Mutating a minibinder against a halobacterial output domain

The target was a halobacterial output domain-containing protein from Halogeometricum, possibly a single domain of it.

Target sequence: MINPHDDTPWREVGQHQFDTTDELDVTLTTTLRPDETSAPRLRGIDPEEAERLLRSAREAGVDLEVRFCVDGRPVKIDTKGVVSVKDDC

Starting binder: QAKKKKIILIMIELPLEDGDDPLEITIREASEEALEPLAEAMIKFIERQLKENGYSEEEIEEIIEEFIEQMAEVLKAAEQ

Here is the predicted structure of the unmutated complex.
Amino acid sequence: MINPHDDTPWREVGQHQFDTTDELDVTLTTTLRPDETSAPRLRGIDPEEAERLLRSAREAGVDLEVRFCVDGRPVKIDTKGVVSVKDDC
Amino acid sequence: QAKKKKIILIMIELPLEDGDDPLEITIREASEEALEPLAEAMIKFIERQLKENGYSEEEIEEIIEEFIEQMAEVLKAAEQ
């Protein structure tokens, strides 16, 4: 269950471009690990499949977001390509 | 008057054996007509994530069946 009383605001940290050949996993790596360490651990998410879902939602005109955890931090990405995180973890 | 689409929230929590960090999908604004073609993409996404987390094919089928039932309930409620 997601914590319904998490008051930490989302902070926009990046933007994925769906109309290019850039892959979502690259966007997530560069946005979430700017220090050039190893790729972040994406618990329970396959970035290629998440991108397929987001593209399908864009084609259907649906406003959709996927929320997941990266290195213990809540992260989300929406159909506009906006990547956001919560900082207090 | 205004053709406002219903805001439909669908949250999918994928159980992870070693933690409480669910994967969540939220749909904030969708027409009923948009949800049906999207459902196939959502099913494929859910199936893939469950395979990546070690679920058996039988467990995945049960979870997908529950998701389909939830989608049907959401669509039925939206007709009102």
């Amino acid at each position: 269950m997601i914590n319904p009383h998490d008051d930490t605001p989302w902070r926009e940290v990046g933007q994925h471009q769906f109309d290019t050949t850039d892959e979502l996993d690259v966007t997530l790596t560069t946005t979430l690990r700017p220090d050039e360490t190893s790729a972040p651990r994406l618990r329970g998410i396959d970035p290629e499949e998440a991108e397929r879902l987001l593209r399908s939602a864009r084609e259907a005109g649906v406003d959709l977001e996927v929320r997941f955890c990266v290195d213990g931090r809540p992260v989300k990405i929406d159909t506009k390509g906006v990547v956001s995180v919560k900082d207090d973890c | 008057q205004a053709k406002k689409k219903k805001i439909i929230l669908i949250m999918i929590e994928l159980p992870l054996e070693d933690g409480d960090d669910p994967l969540e999908i939220t749909i904030r604004e969708a027409s009923e007509e948009a949800l049906e073609p999207l459902a196939e993409a959502m099913i494929k996404f859910i199936e893939r994530q469950l395979k990546e987390n070690g679920y058996s094919e039988e467990e995945i089928e049960e979870i997908i069946e529950e998701f389909i039932e939830q989608m049907a309930e959401v669509l039925k409620a939206a007709e009102q």

All structures and binding outcomes here were computed, and none was tested by experiment.

1. With p.Glu29Asp and p.Asn53Gly in the binder, the complex was predicted to be about as stable as before. The shorter Asp29 lost a backbone hydrogen bond to target Asp63 but packed against it, still pairing like charges. Gly53 gave up only a marginal touch on target Gly44. The starting binder remained the best design so far.

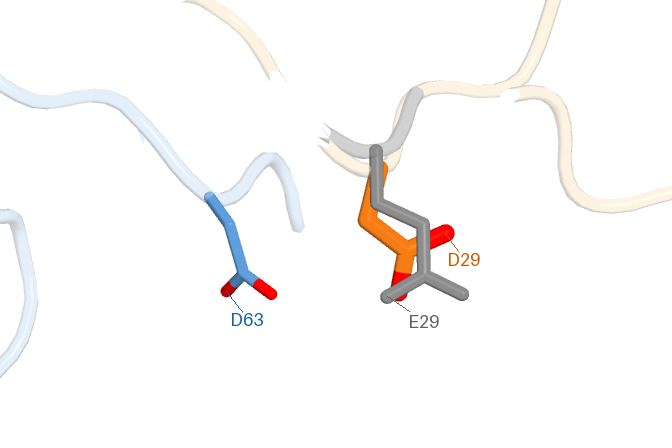
Binder p.Glu29Asp beside target Asp63, with the old side chain gray, the new one orange and target residues blue. Throughout, dashed lines are the polar contacts of just the one model drawn; the text follows the consensus of the predictions, so the two can differ.

2. The mutations p.Glu24Thr and p.Leu38Ala seemed to enhance predicted affinity. Thr24 kept the backbone hydrogen bond to target Arg67 but lost the salt bridge and packing. Ala38 retained target Val62 while releasing Ser56 and Ala57. These losses did not explain the gain, though binder Arg28 newly paired with target Asp78 and binder Met42 reached target Leu64. Both mutations were carried forward.

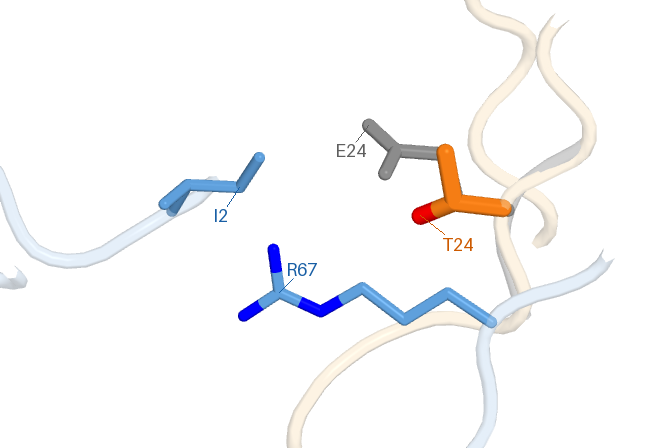
Binder p.Glu24Thr with target Ile2 and Arg67.

3. For the p.Ile25Ser, p.Gln49Arg and p.Asn53Glu variant, the modelled interface bound far worse, and no reliable arrangement emerged. Binder Ile25 had packed on target Leu53 and Leu64, a hydrophobic patch that a small, polar serine probably could not cover. Binder Gln49's hydrogen bond to the target Asp46 backbone was also at stake. All three were dropped.

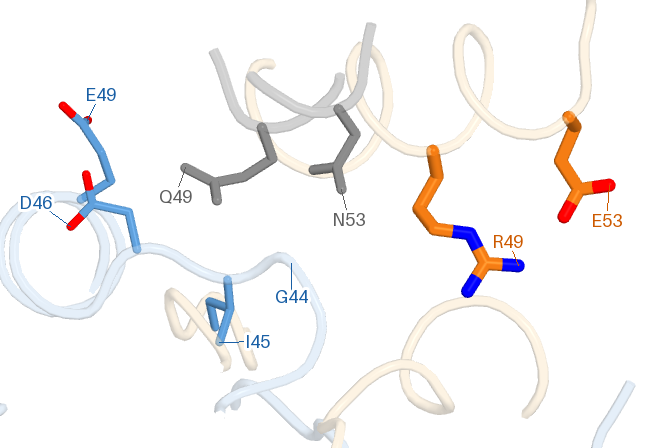
Binder p.Gln49Arg and p.Asn53Glu overlaid on the earlier pose, with target Gly44, Ile45, Asp46 and Glu49.

4. Given p.Ile25Leu, p.Ile27Thr, p.Glu29Ser and p.Ala34Val, the complex was expected to be less stable. Leu25 traded target Leu64 for Val66, and Thr27 exchanged packing on target Val62 for a hydrogen bond to the Asp63 backbone. Ser29 lost its own backbone bond there, while Val34 shifted from target Ala60 to Val62. Binder Arg28 also lost salt bridges, suggesting a disturbed strand pairing. None was kept.

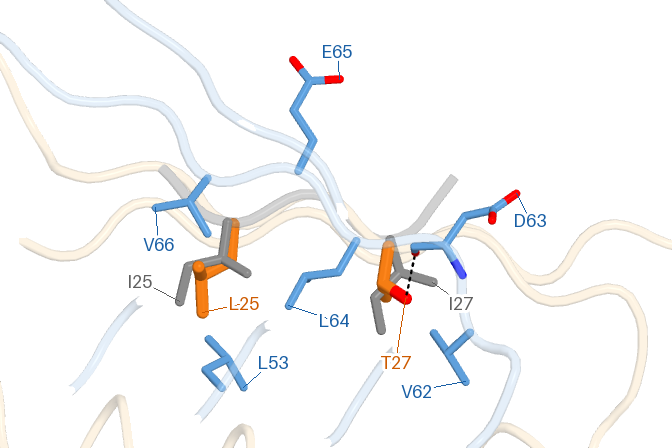
Binder p.Ile25Leu and p.Ile27Thr with target Leu53, Val62, Asp63, Leu64 and Val66.

5. Together, p.Leu23Lys, p.Ile25Val and p.Phe45Gly appeared to diminish predicted affinity sharply, leaving the binder's placement uncertain. Binder Leu23 had rested on target Ile45, binder Ile25 on the target leucines, and binder Phe45 across target Ile45, Glu49, Ala50 and Leu53. Each mutation plausibly removed hydrophobic cover, and glycine may also have loosened the helix. The variant was discarded.

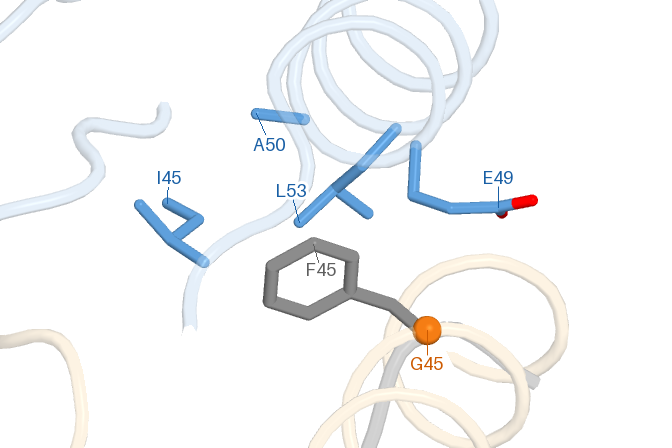
Binder p.Phe45Gly superposed on the earlier pose, with target Ile45, Glu49, Ala50 and Leu53.

6. The interface of the p.Glu17Lys, p.Asp20Glu, p.Ala30Leu and p.Ala41Ser variant was computed to bind worse. Local changes were small: Lys17 stayed clear of the target, Glu20 grazed its Met1 and Arg43, Leu30 still met its Val62, and Ser41, like alanine, only brushed its Leu53 and Ser56. Lost packing of binder Ile25 on target Leu64 and binder Ile27 on target Val62 may have outweighed a new salt bridge from binder Asp21 to target Arg43. These mutations were left behind.

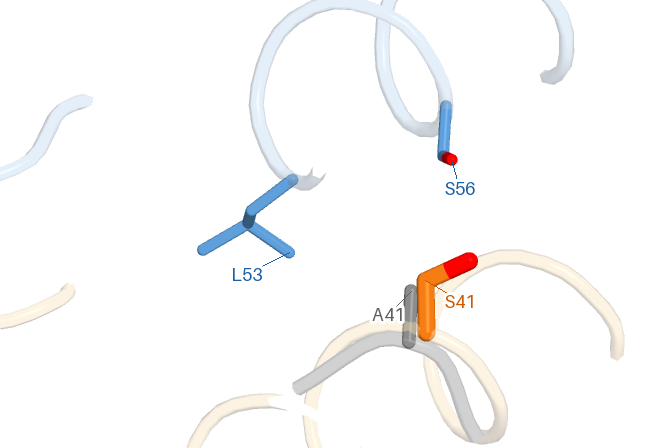
Binder p.Ala41Ser near target Leu53 and Ser56.

7. Once the binder acquired p.Lys5Arg, p.Thr24Val, p.Ala34Val and p.Phe45Lys, the predicted complex was much less stable and had no dependable geometry. Binder position 5 had made no steady contact, while Thr24 and Ala34 had met target Arg67 and Ala60, respectively. The likeliest cause was Lys45, which put a charge where an aromatic ring had covered target Ile45 and Leu53. Nothing was retained.

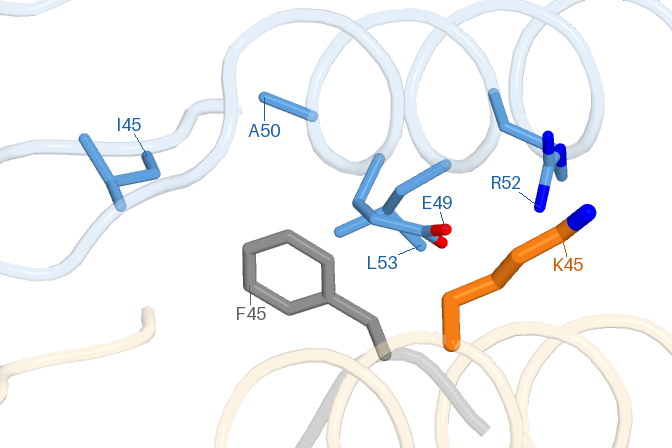
Binder p.Phe45Lys overlaid on the earlier pose, with target Ile45, Glu49, Ala50, Arg52 and Leu53.

8. The set p.Asp21Glu, p.Thr24Ser, p.Arg48Glu and p.Gln49Tyr seemed to leave predicted affinity intact. Glu21 remained peripheral, and Ser24 preserved the backbone bond to target Arg67. Glu48 turned a salt bridge with target Glu49 into a like-charge pairing, while Tyr49 replaced the bond to target Asp46 with packing on Gly44. Either that salt bridge mattered little or the other mutations compensated. The best design so far stood.

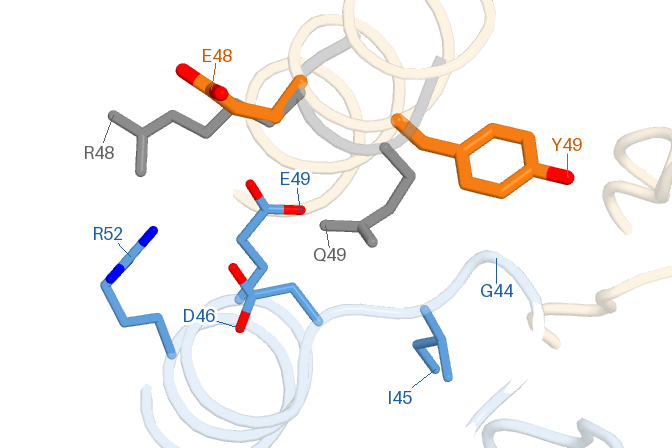
Binder p.Arg48Glu and p.Gln49Tyr with target Gly44, Asp46, Glu49 and Arg52.

9. For the p.Asp20Ile, p.Ala34Ile and p.Gln49Glu variant, modelled binding was far worse, with no trustworthy docking. Binder Asp20 had lacked steady contacts. Ile34 may have crowded target Ala60, and the binder's new Glu49 replaced a hydrogen-bond donor with a negative charge beside target Asp46 and Glu49. The set was not adopted.

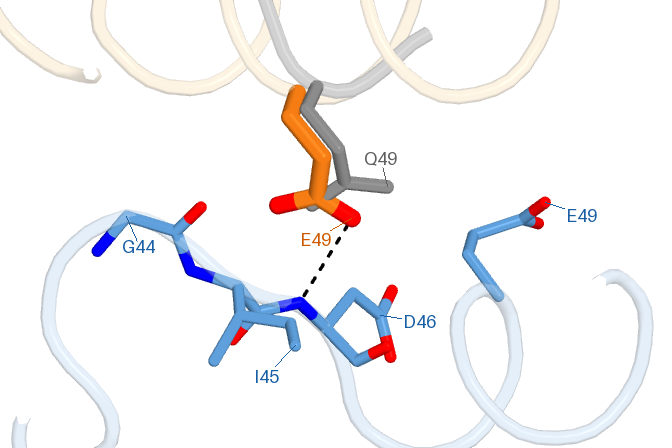
Binder p.Gln49Glu with target Gly44, Ile45, Asp46 and Glu49.

10. With p.Glu17Pro, p.Leu23Ile and p.Gln49Met, the complex was predicted to be more stable. Pro17 made no steady contact, and Ile23 packed on target Ile45 as leucine had. Met49 gave up the hydrogen bond to the target Asp46 backbone and instead lay across target Ile45, Asp46 and Glu49. A flexible, uncharged side chain may have suited this partly hydrophobic, partly acidic surface, although its contribution was not isolated. This became the best design so far.

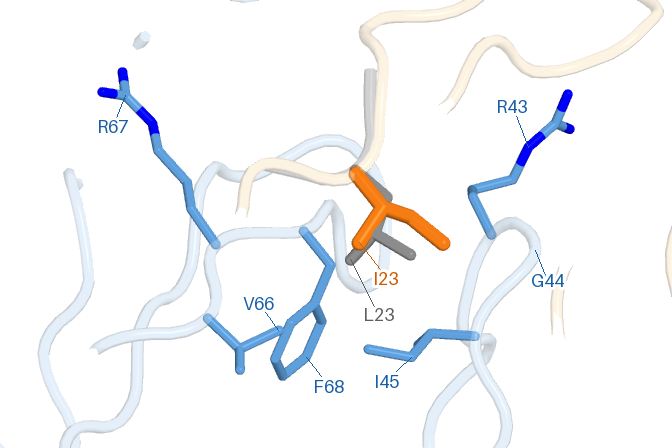
Binder p.Leu23Ile with target Gly44, Ile45, Val66 and Phe68.

11. The pair p.Asp20Asn and p.Ile27Val appeared to leave computed affinity about the same. Binder Asp20 had by then formed a salt bridge with target Arg43, which Asn20 replaced with a hydrogen bond. Val27 still packed on target Val62 and Leu64, so a smaller branched side chain apparently sufficed. Neither was carried forward.

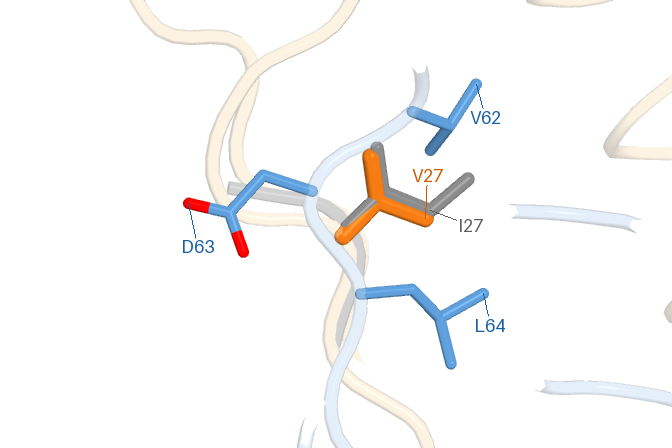
Binder p.Ile27Val with target Val62, Asp63 and Leu64.

12. The p.Ile25Arg, p.Thr26Asn and p.Arg48Val variant was predicted to bind far worse, and its position could not be established. Arg25 would have driven a long, charged side chain toward target Leu53 and Leu64. Asn26, less suited to a strand than threonine, may have weakened the backbone pairing with target Glu65, and Val48 could not form a salt bridge with target Glu49. All were set aside.

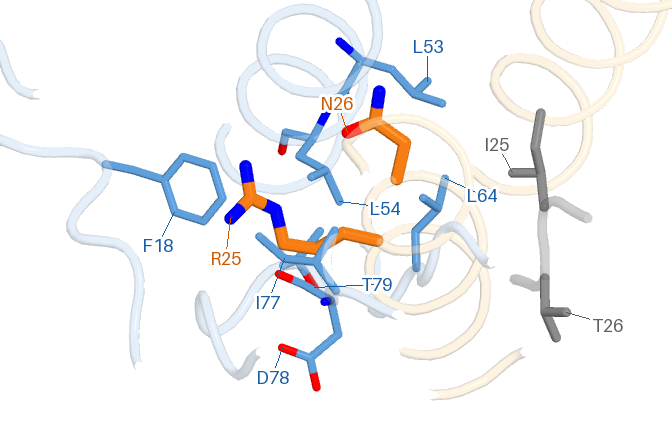
Binder p.Ile25Arg and p.Thr26Asn laid onto the earlier pose, with target Phe18, Leu53, Leu54 and Leu64.

13. After p.Gly19Pro, p.Arg28Lys, p.Ala41Pro and p.Arg48Lys, the modelled complex was less stable. Lys28 kept salt bridges to target Asp63 and Glu65 but missed Asp78, while Lys48 kept the one to target Glu49. Pro41 packed on target Ser56 but probably strained the binder helix. Pro19 made no steady contact, yet neighbouring Asp20 lost target Arg43. The best design so far was unchanged.

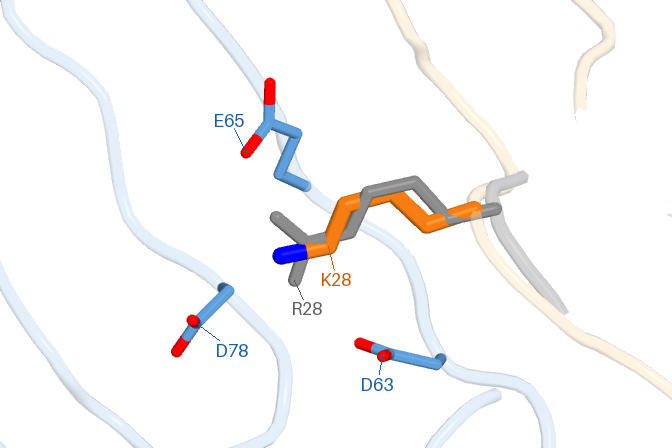
Binder p.Arg28Lys with target Asp63, Glu65 and Asp78.

14. The mutations p.Lys6Arg, p.Pro37Lys, p.Ala41Phe and p.Glu52Tyr seemed to raise predicted affinity. Phe41 spread over target Leu53, Ser56, Ala57 and Ala60, a surface alanine had scarcely reached, while binder Ala34, Ala38 and Met42 lost packing. Tyr52 rested on target Gly44 and removed a negative charge near target Asp46 and Glu49. Lys37 kept proline's contact with target Ala60, and Arg6 had no steady partner. Fuller packing and less repulsion may both have helped, and all four were carried forward.

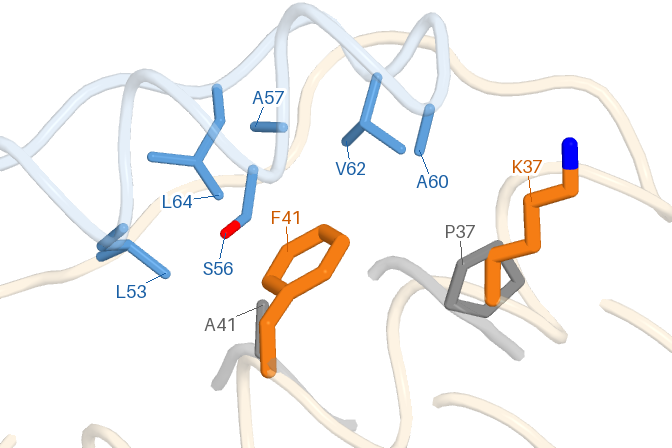
Binder p.Ala41Phe and p.Pro37Lys with target Leu53, Ser56, Ala57 and Ala60.

15. For the p.Ala34Phe, p.Phe41Lys and p.Tyr52Ser variant, the interface was expected to bind far worse. Lys41 kept only target Ser56 from the ring's former footprint, and Ser52 no longer reached target Gly44. Phe34 packed on target Val62, but binder Ile27 lost that partner. Uncovering the target helix was a likely cost. The variant was dropped.

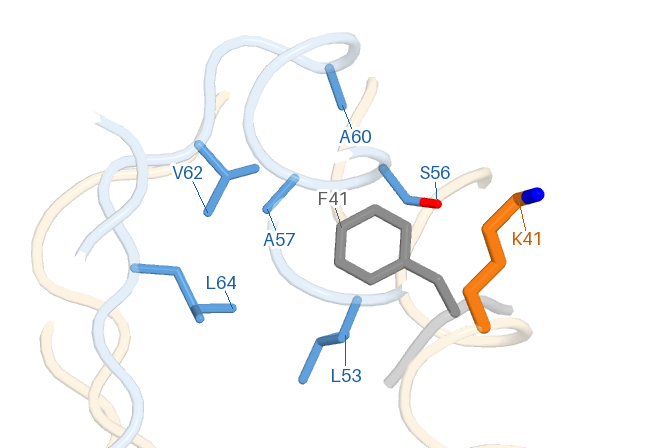
Binder p.Phe41Lys with target Leu53, Ser56, Ala57 and Ala60.

16. With p.Ile23Tyr, p.Ile27Met and p.Glu29His, the computed complex was far less stable. Tyr23 hydrogen-bonded to the target Gly44 backbone and reached Phe68, but left Ile45. Met27 lost target Leu64, and His29 packed on target Asp63 without the former backbone bond. The new contacts apparently could not replace close-fitting branched side chains and strand pairing. None was kept.

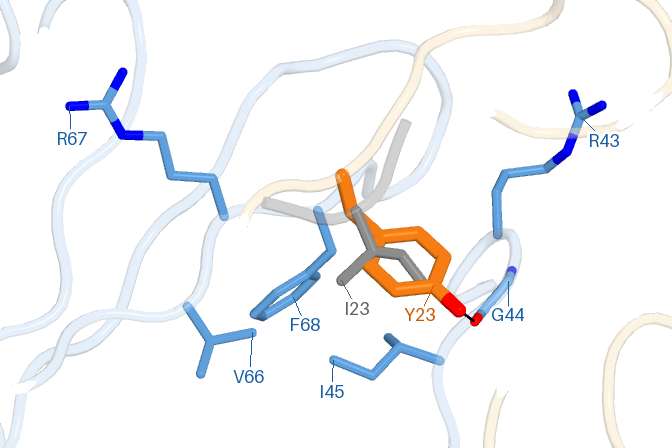
Binder p.Ile23Tyr with target Gly44, Ile45 and Phe68.

17. The combination p.Ile23Arg, p.Arg28Thr and p.Met49Gly appeared to reduce predicted affinity greatly, giving no credible bound structure. Arg23 placed a charge where isoleucine had met target Gly44 and Ile45. Thr28 could not supply salt bridges to target Asp63, Glu65 and Asp78, and Gly49 had no side chain to cover target Ile45. Any of these could have contributed, and all were discarded.

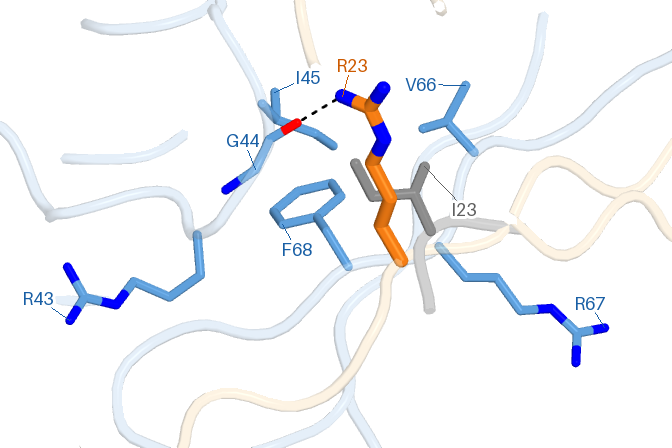
Binder p.Ile23Arg overlaid on the earlier pose, with target Arg43, Gly44, Ile45 and Phe68.

The best design overall came from step 14 and combined the mutations of steps 2, 10 and 14. It had a confidently modelled interface and was predicted to bind far better than the starting binder.

Final binder: QAKKKRIILIMIELPLPDGDDPITITIREASEEALEKAAEFMIKFIERMLKYNGYSEEEIEEIIEEFIEQMAEVLKAAEQ

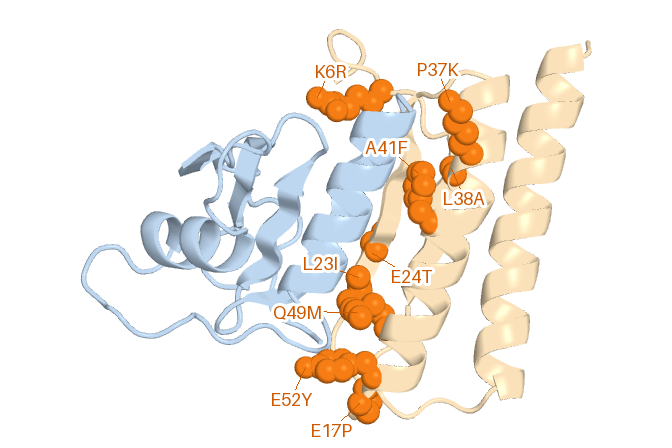
The final complex, with the target pale blue, the binder pale orange and side chains that differ from the start as orange spheres.

The predictions favored a binder strand paired through its backbone, at positions 24, 26, 28 and 29, with target Arg67, Glu65 and Asp63. Along that strand they favored branched hydrophobic side chains: isoleucine at 23 against target Ile45, isoleucine at 25 against Leu53 and Leu64, and isoleucine or valine at 27 against Val62 and Leu64. Threonine or serine served at binder position 24, and arginine at 28 suited the target's acidic cluster of Asp63, Glu65 and Asp78.

On the binder helix, they favored phenylalanines at 41 and 45 over the target helix around Leu53, with methionine at 49 and tyrosine at 52 against the target's Gly44 to Asp46 loop. The salt bridge from binder position 48 looked dispensable. The predictions disfavored charges at binder positions 23, 25, 41, 45 and 49, glycine at 45 or 49, proline at 41 and anything larger than alanine at 34. Because every step changed several residues, these preferences remained inferences about each position.